Substitutions in a nanobody against a CarD-like protein

An acidic side chain is comfortable in water, and a binder that covers it must offer something in exchange. The site considered here, on a CarD-like/TRCF RNAP-interacting domain-containing protein from Actinomycetes, poses this problem with an aspartate and a glutamate lying among nonpolar side chains and exposed backbone. All structures and binding effects below, however plausible, are computed predictions rather than measurements.

The target sequence is: MTTPAPARRRHLATSPFPPKPDVVITQFAVGDKVCHDSYGVGRVTGVEAHAVTVDFSSRTVRVVSPFSKMEHL

The starting nanobody is: QVQLQESGGGLVQPGGSLRLSCAASGFTFIFYSYRWYRQAPGEEREFVAFINRDGDVTNYADSVKGRFTISRDNGKNTLYLQMNSLKPEDTAVYFCVARFLNGPSSWGQGTQVTVSS

Folding the sequences together gives this model.
Amino acid sequence: MTTPAPARRRHLATSPFPPKPDVVITQFAVGDKVCHDSYGVGRVTGVEAHAVTVDFSSRTVRVVSPFSKMEHL
Amino acid sequence: QVQLQESGGGLVQPGGSLRLSCAASGFTFIFYSYRWYRQAPGEEREFVAFINRDGDVTNYADSVKGRFTISRDNGKNTLYLQMNSLKPEDTAVYFCVARFLNGPSSWGQGTQVTVSS
């Protein structure tokens, strides 16, 4: 492996059953344009492990995962 | 089932205007936020406009700001896109898109808009 691995989830090594598929969570990055069902179009200005900060023009909102109300543009 | 039917597309000269309609059925119109997208031949779909459930937030792609207006008539269960000052680069199939909280988006079949001299 010659490149850094992207963020990934770990499986429990001793689990007696196959890991459940993770819920697909859209990865957001600083600079991404997004559309929120209530707040409209914005731009991601910060990313945390479980939240993103988005500038929706006149206000900035911290949107906590899961991001079911928000999509990439 | 959510059903969306676009209409109002057609051929128009540069500088002209069209109003697209999107008739919604099979669901409670007022619970959804709406978008218009477009797709030109050989290109990916492009966001055009957004309106939230309450109608108090609207947004537009930079390429259409000042020329296009999204609106909704909750009494007629209809979404509109007023397109003014049309340019050849506005030529595309236009789709209305409904999005309910926690649900996937529903797409119409599209209506063709052609702007040519």
């Amino acid at each position: 492996m010659t490149t850094p691995a992207p963020a990934r989830r770990r499986h429990l090594a001793t689990s007696p059953f196959p890991p459940k598929p993770d819920v697909v969570i859209t990865q957001f990055a600083v600079g991404d344009k997004v559309c929120h069902d209530s707040y409209g179009v914005g731009r991601v200005t910060g990313v945390e492990a479980h939240a993103v900060t988005v500038d929706f023009s006149s206000r900035t909102v911290r949107v906590v995962s899961p991001f079911s109300k928000m999509e990439h543009l | 089932q959510v059903q969306l039917q676009e209409s109002g597309g057609g051929l128009v000269q540069p500088g002209g205007s069209l109003r697209l309609s999107c008739a919604a059925s099979g669901f409670t119109f007022i619970f959804y936020s709406y978008r218009w997208y477009r797709q030109a031949p050989g290109e990916e779909r492009e966001f055009v406009a957004f309106i939230n459930r309450d109608g108090d937030v609207t947004n537009y792609a930079d390429s259409v700001k000042g020329r296009f207006t999204i609106s909704r008539d909750n009494g007629k269960n209809t979404l509109y896109l007023q397109m003014n000052s049309l340019k050849p680069e506005d030529t595309a199939v236009y789709f209305c898109v409904a999005r309910f909280l926690n649900g996937p988006s529903s797409w119409g079949q599209g209506t063709q808009v052609t702007v040519s001299s």

Residues are numbered sequentially along each chain, not by an antibody scheme. At the start, the binder's R35 and R99 form salt bridges with the target's D37 and E71. The binder's F50 covers target C35, D37 and G40, its framework residue F47 rests against target V41 and L73, and its N52 and N59 hydrogen-bond to the target's backbone. Each step modifies the running best, which is initially this design.

The first step is S33A/L101W. The binder's S33, in CDR1, grazes target D37, while L101, in CDR3, lies against target K69. The variant is predicted to be about as good a binder as the running best, and is not kept. A33 rests on D37 and W101 on K69, but the binder's R35 loses its salt bridge to D37. Gains and losses may cancel.

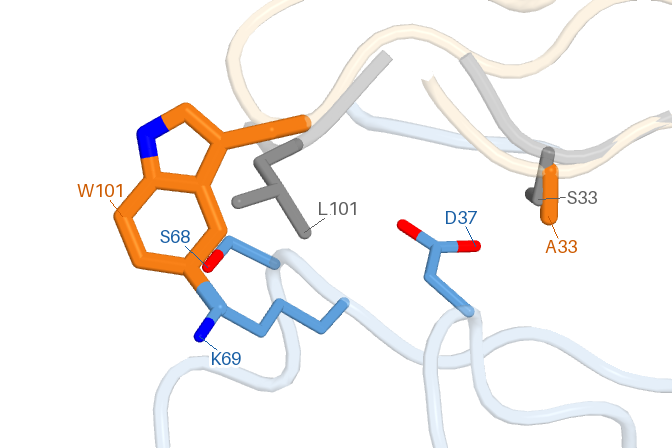
S33A/L101W near target D37, S68 and K69, with old side chains in gray, new ones in orange and target residues in blue. Here and below, any dashes link polar atoms that lie close in one sampled model; the description keeps to bonds found in a majority of the models.

Next comes R35K, at the CDR1 arginine that pairs with target D37 and E71. It leaves the binder's predicted hold on the target tighter, and becomes the running best. K35 keeps the E71 salt bridge and settles against target C35 and L73. Elsewhere in the binder, S105 gains a hydrogen bond to E71, while N102 loses one to target S68 and R99 loses its packing against D37. Lysine's slimmer tip probably lets its hydrocarbon chain fit the nonpolar patch while still delivering a charge.

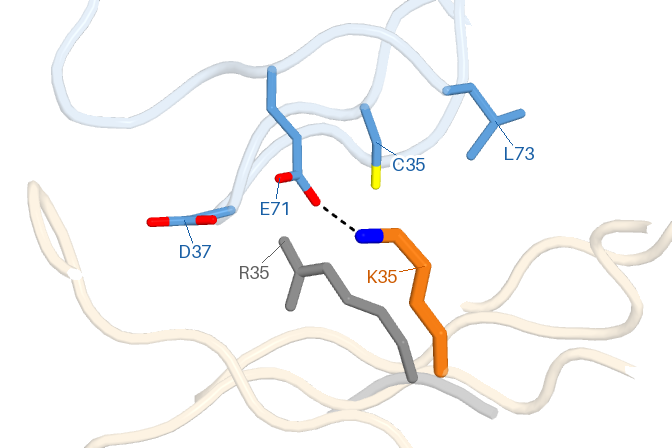
R35K with target C35, D37, E71 and L73.

R53K/S105H changes a CDR2 arginine that only brushes target D37 and the CDR3 serine bonded to target E71. The modelled complex binds more tightly than the running best, so both substitutions are carried forward. K53 remains marginal, H105 both hydrogen-bonds to E71 and leans on it, and the binder's R99 gains contact with target K69. The added contact may help, though this step cannot separate the two substitutions.

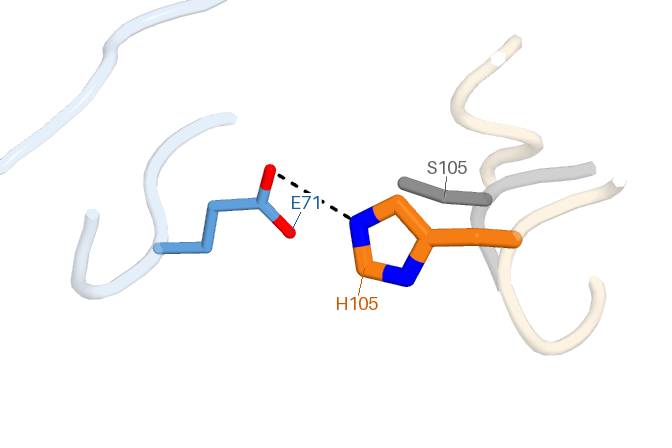
S105H beside target E71.

V57H/N59Q alters CDR2, where V57 skims target S38, Y39 and G40, and N59 touches target V41 and hydrogen-bonds to its backbone. The interface is predicted to bind far worse, and the pair is dropped. The variant cannot be placed reliably on the target, so its contacts are unknown. A longer amide might overshoot the backbone, or the histidine might crowd the neighboring surface.

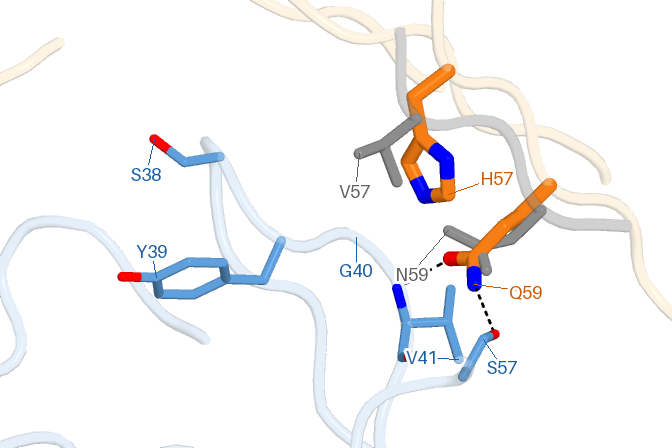
V57H/N59Q with target S38, Y39, G40, V41 and S57.

L101P replaces a CDR3 leucine that by now makes only glancing contact with target D37 and S68. Predicted binding is higher, and the proline joins the running best. P101 sits against S68, and the binder's S33 gains a hydrogen bond to D37. Proline restricts the backbone, so it may hold the loop in a shape that suits the site.

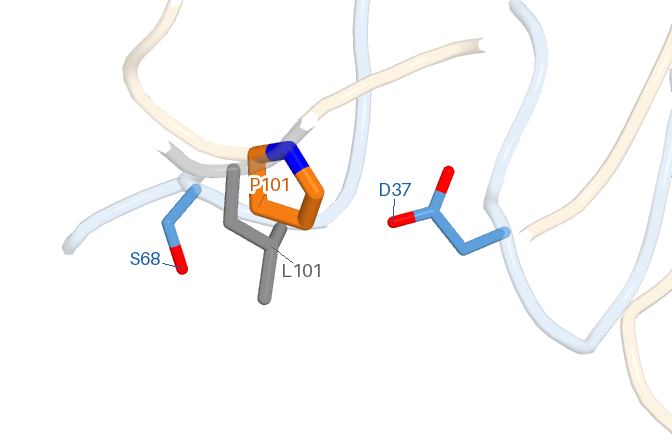
L101P near target D37 and S68.

S33R exchanges the serine that has just gained this bond to target D37. The variant is expected to be a far worse binder than the running best, and is discarded. R33 forms salt bridges with target D37 and E71 and reaches S68 and K69, but the whole binder shifts. Its K35 loses target C35, its F50 loses D37, and its N52 trades one backbone partner for another. The long side chain apparently reaches the acids at the expense of the surrounding fit.

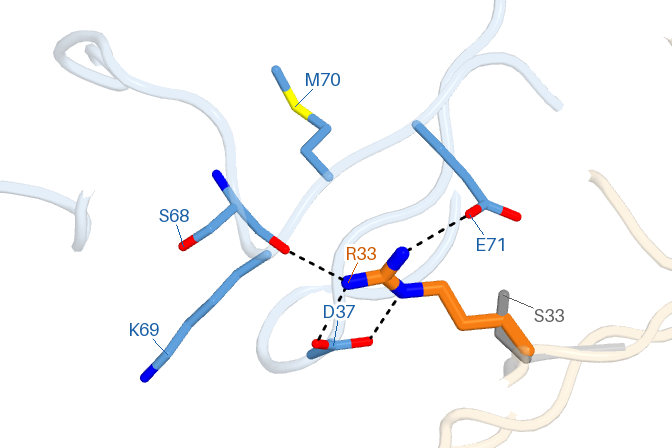
S33R with target D37, S68, K69, M70 and E71, the old binder overlaid on the new pose.

K35P/R99K changes two basic residues. The binder's K35 contacts target C35, L73 and E71, while R99 in CDR3 bridges D37 and E71, lies along K69 and M70, and bonds to the S68 backbone. Together the substitutions leave the computed hold far looser, and neither is kept. P35 has no lasting contact, and K99 touches C35 and E71 without a salt bridge. Lost charge pairing is a likely cause, although proline could also distort the binder's strand.

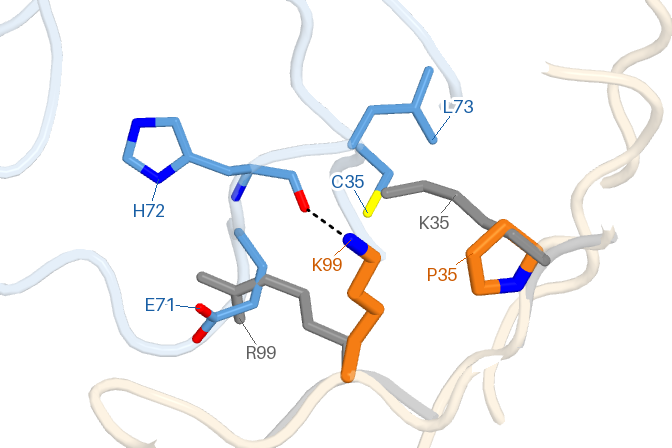
K35P/R99K with target C35, E71, H72 and L73, the old binder overlaid on the new pose.

N59H is tried alone, replacing the binder asparagine that hydrogen-bonds to the target's V41 backbone and S57. The complex is predicted to bind less tightly, so N59 stays. H59 still touches V41 but makes neither bond. The binder's K53 gains contact with target D37, while F47 loses V41 and F50 loses D37. Asparagine's short amide seems to have a reach and geometry that the ring cannot reproduce.

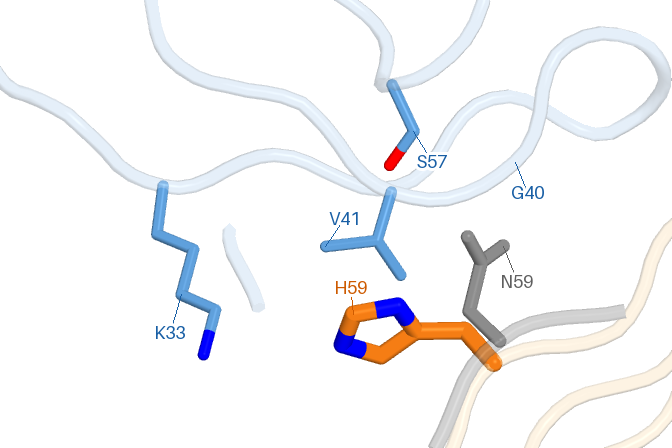
N59H with target K33, G40, V41 and S57.

R99S alters only the binder arginine that spans target D37, E71 and the S68 backbone. The modelled interface binds far worse, and the substitution is set aside. S99 scarcely reaches either acid. Being short and neutral, it presumably cannot replace a guanidinium group that supplies both charge and hydrogen bonds in several directions.

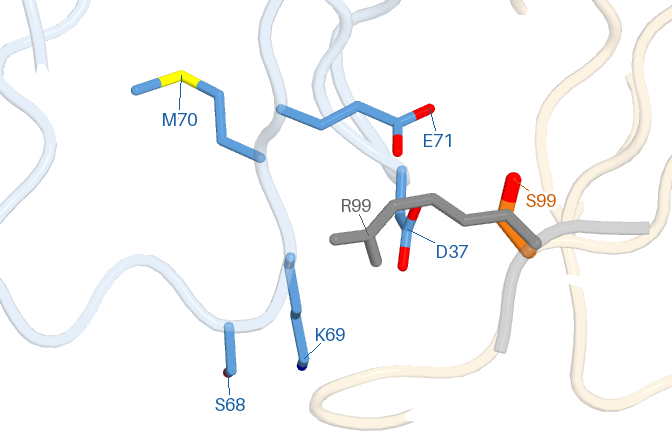
R99S with target D37, S68, K69, M70 and E71.

F50Y/N102T changes the CDR2 ring covering target C35, D37 and G40, and a CDR3 asparagine that lightly touches target S68. Predicted binding is far lower, and the running best stands. Y50 hydrogen-bonds to the backbone of target H36 and D37, but the binder's K35 comes away from C35 and L73, and T102 has no stable contact. Making room for the hydroxyl may disturb the neighboring packing, though the threonine could also contribute.

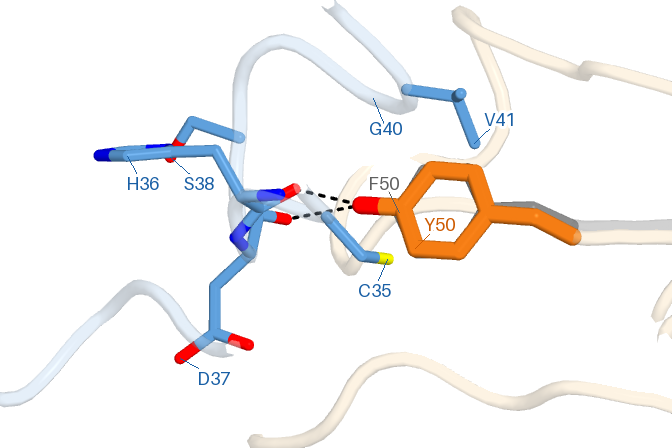
F50Y with target C35, H36, D37, S38, G40 and V41.

F50Q replaces the same binder ring over target C35, D37 and G40, with no accompanying change. The variant is computed to be a far worse binder and is not retained. No trustworthy pose emerges. Target G40 has no side chain, and a flat nonpolar ring plausibly covers such a surface better than a flexible, polar glutamine.

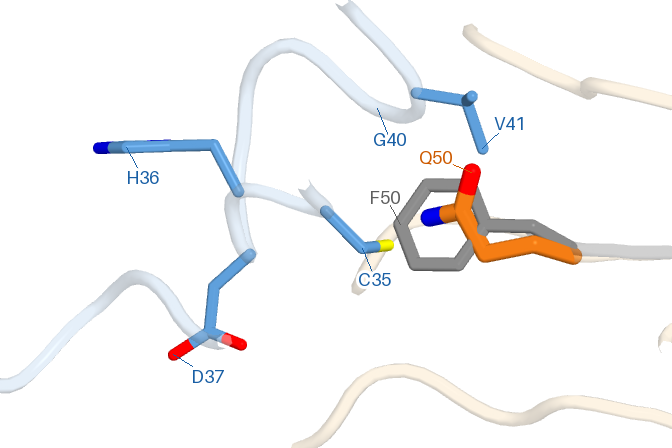
F50Q overlaid on the earlier pose, with target C35, H36, D37, G40 and V41.

F50V/R99K changes both that ring and the binder arginine paired with target D37 and E71. The expected hold is far looser, and this pair is dropped too. Again the binder's placement is uncertain. Valine offers less surface and lysine fewer hydrogen-bonding directions, but their separate costs cannot be read from this variant.

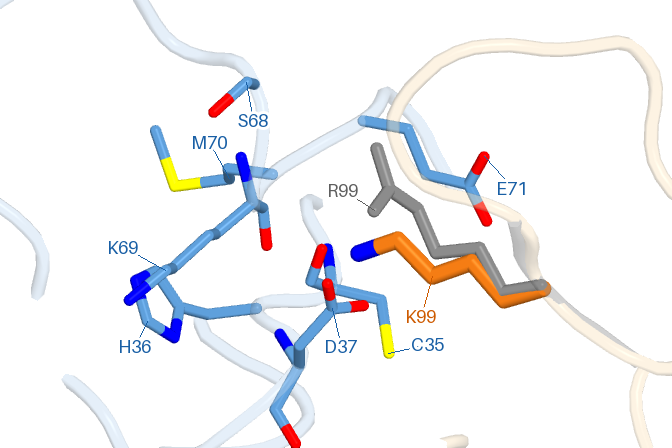
R99K overlaid on the earlier pose, with target C35, H36, D37, S68, K69, M70 and E71.

G55A/H105S changes a CDR2 glycine with no persistent target contact and restores serine in place of the histidine bonded to target E71. The complex is predicted to bind more tightly, and the variant becomes the running best. A55 remains clear of the target and S105 only grazes E71, so the contacts do not explain the gain. Alanine might steady its loop, but neither substitution is tested alone.

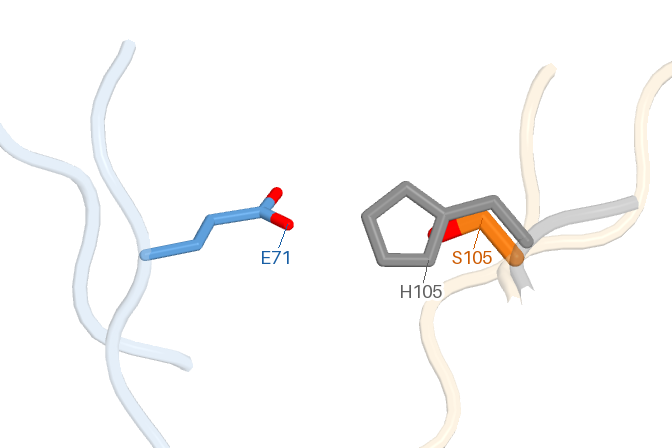
H105S beside target E71.

K35H replaces the binder lysine that lies against target C35 and L73 and pairs with E71. The computed interface binds worse, so lysine stays. H35 retains only the C35 contact. Elsewhere, the binder's P101 gains target K69 and its N59 loses the bond to target S57. Shorter and mostly uncharged at neutral pH, histidine is probably a poor partner for the glutamate.

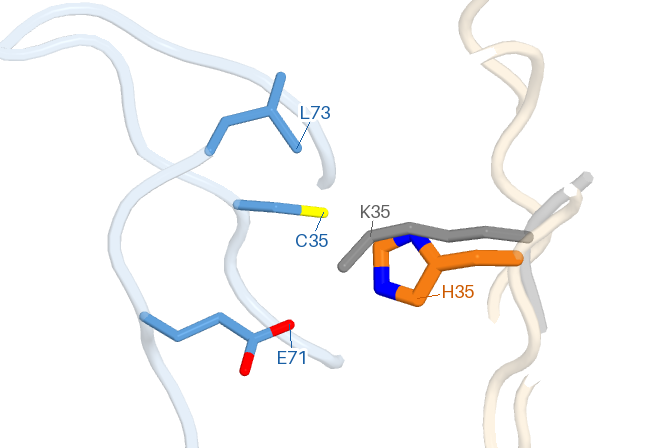
K35H with target C35, E71 and L73.

K53R restores the original binder residue at a position that just brushes target D37. Predicted binding is about steady, and the running best keeps K53. Arginine makes equally faint contact, which suggests that the choice between these bases matters little here.

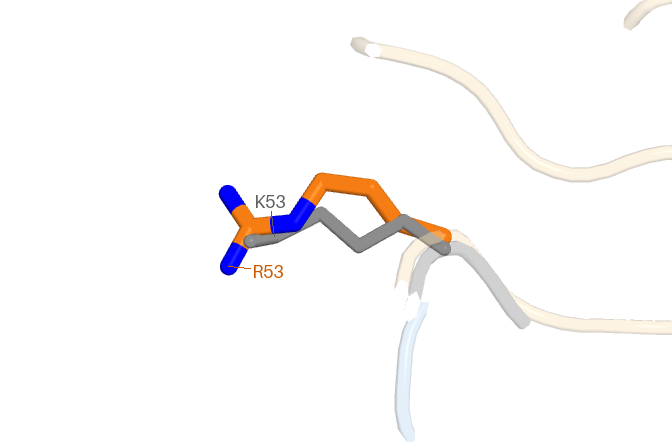
K53R, with no target residue close enough to be drawn.

R99D reverses the charge of the binder residue bridging target D37 and E71. The variant is predicted to be a far worse binder, and is discarded. D99 sits close to the similarly charged D37 and the pose moves, with the binder's K35 losing target L73 and N59 losing target S57. Repulsion probably adds to the cost of the missing salt bridges.

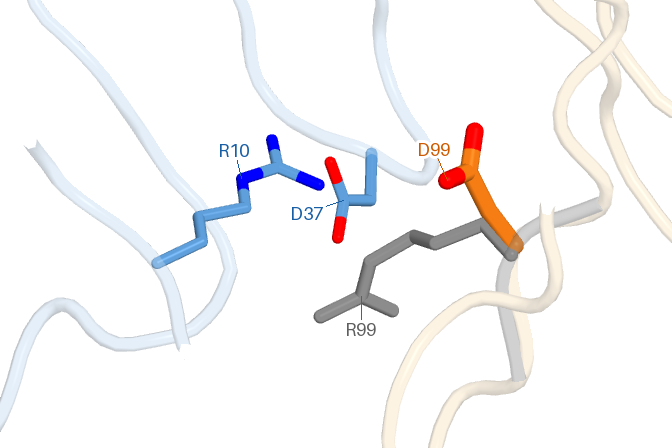
R99D with target R10 and D37, the old binder overlaid on the new pose.

S33Y/F50I changes the binder serine bonded to target D37 and the ring covering target C35, D37 and G40. It leaves the modelled hold far looser, and is not kept. With no dependable pose, any explanation is tentative. Tyrosine may be too bulky at position 33, as arginine seemed to be, and branched isoleucine may not match a flat ring.

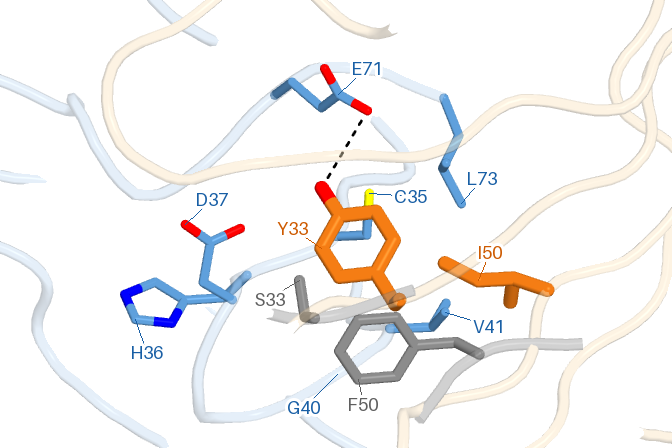
S33Y/F50I with target C35, H36, D37, G40, V41, E71 and L73.

The best design overall is the one reached with G55A/H105S. It differs from the start by R35K/R53K/G55A/L101P, has a confidently modelled interface, and is predicted to bind far better.

Its sequence is: QVQLQESGGGLVQPGGSLRLSCAASGFTFIFYSYKWYRQAPGEEREFVAFINKDADVTNYADSVKGRFTISRDNGKNTLYLQMNSLKPEDTAVYFCVARFPNGPSSWGQGTQVTVSS

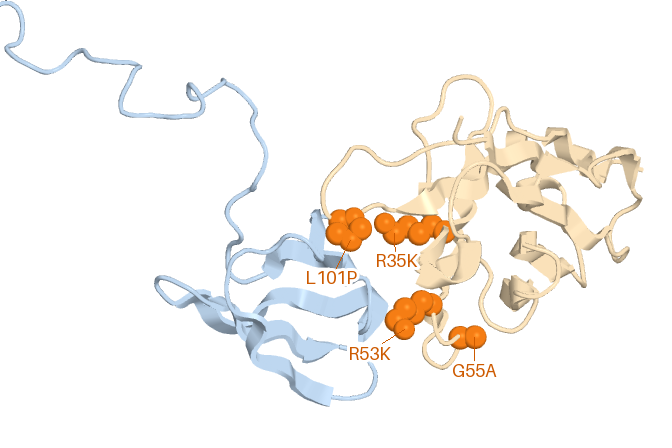
The final complex, with the target in pale blue, the binder in pale orange and side chains that differ from the start as orange spheres.

For this target, the predictions favor a binder that pairs with the acids while preserving the close fit around them. That means arginine at binder position 99 to span target D37 and E71, and lysine at 35 to reach E71 while lying against C35 and L73. They favor phenylalanine at 50 over target C35, D37 and G40, asparagine at 59 for the V41 backbone and S57, a small residue such as serine at 33 beside D37, and proline at 101 against S68. The binder's F47 and N52 complete the interface, though neither is varied, and its position 53 accepts either lysine or arginine.

The predictions disfavor bulk at binder position 33, histidine at 35 or 59, and a short or acidic residue at 99, and every variant that replaces F50 fares much worse. They also argue against adding a salt bridge or hydrogen bond when doing so displaces the packing next to it.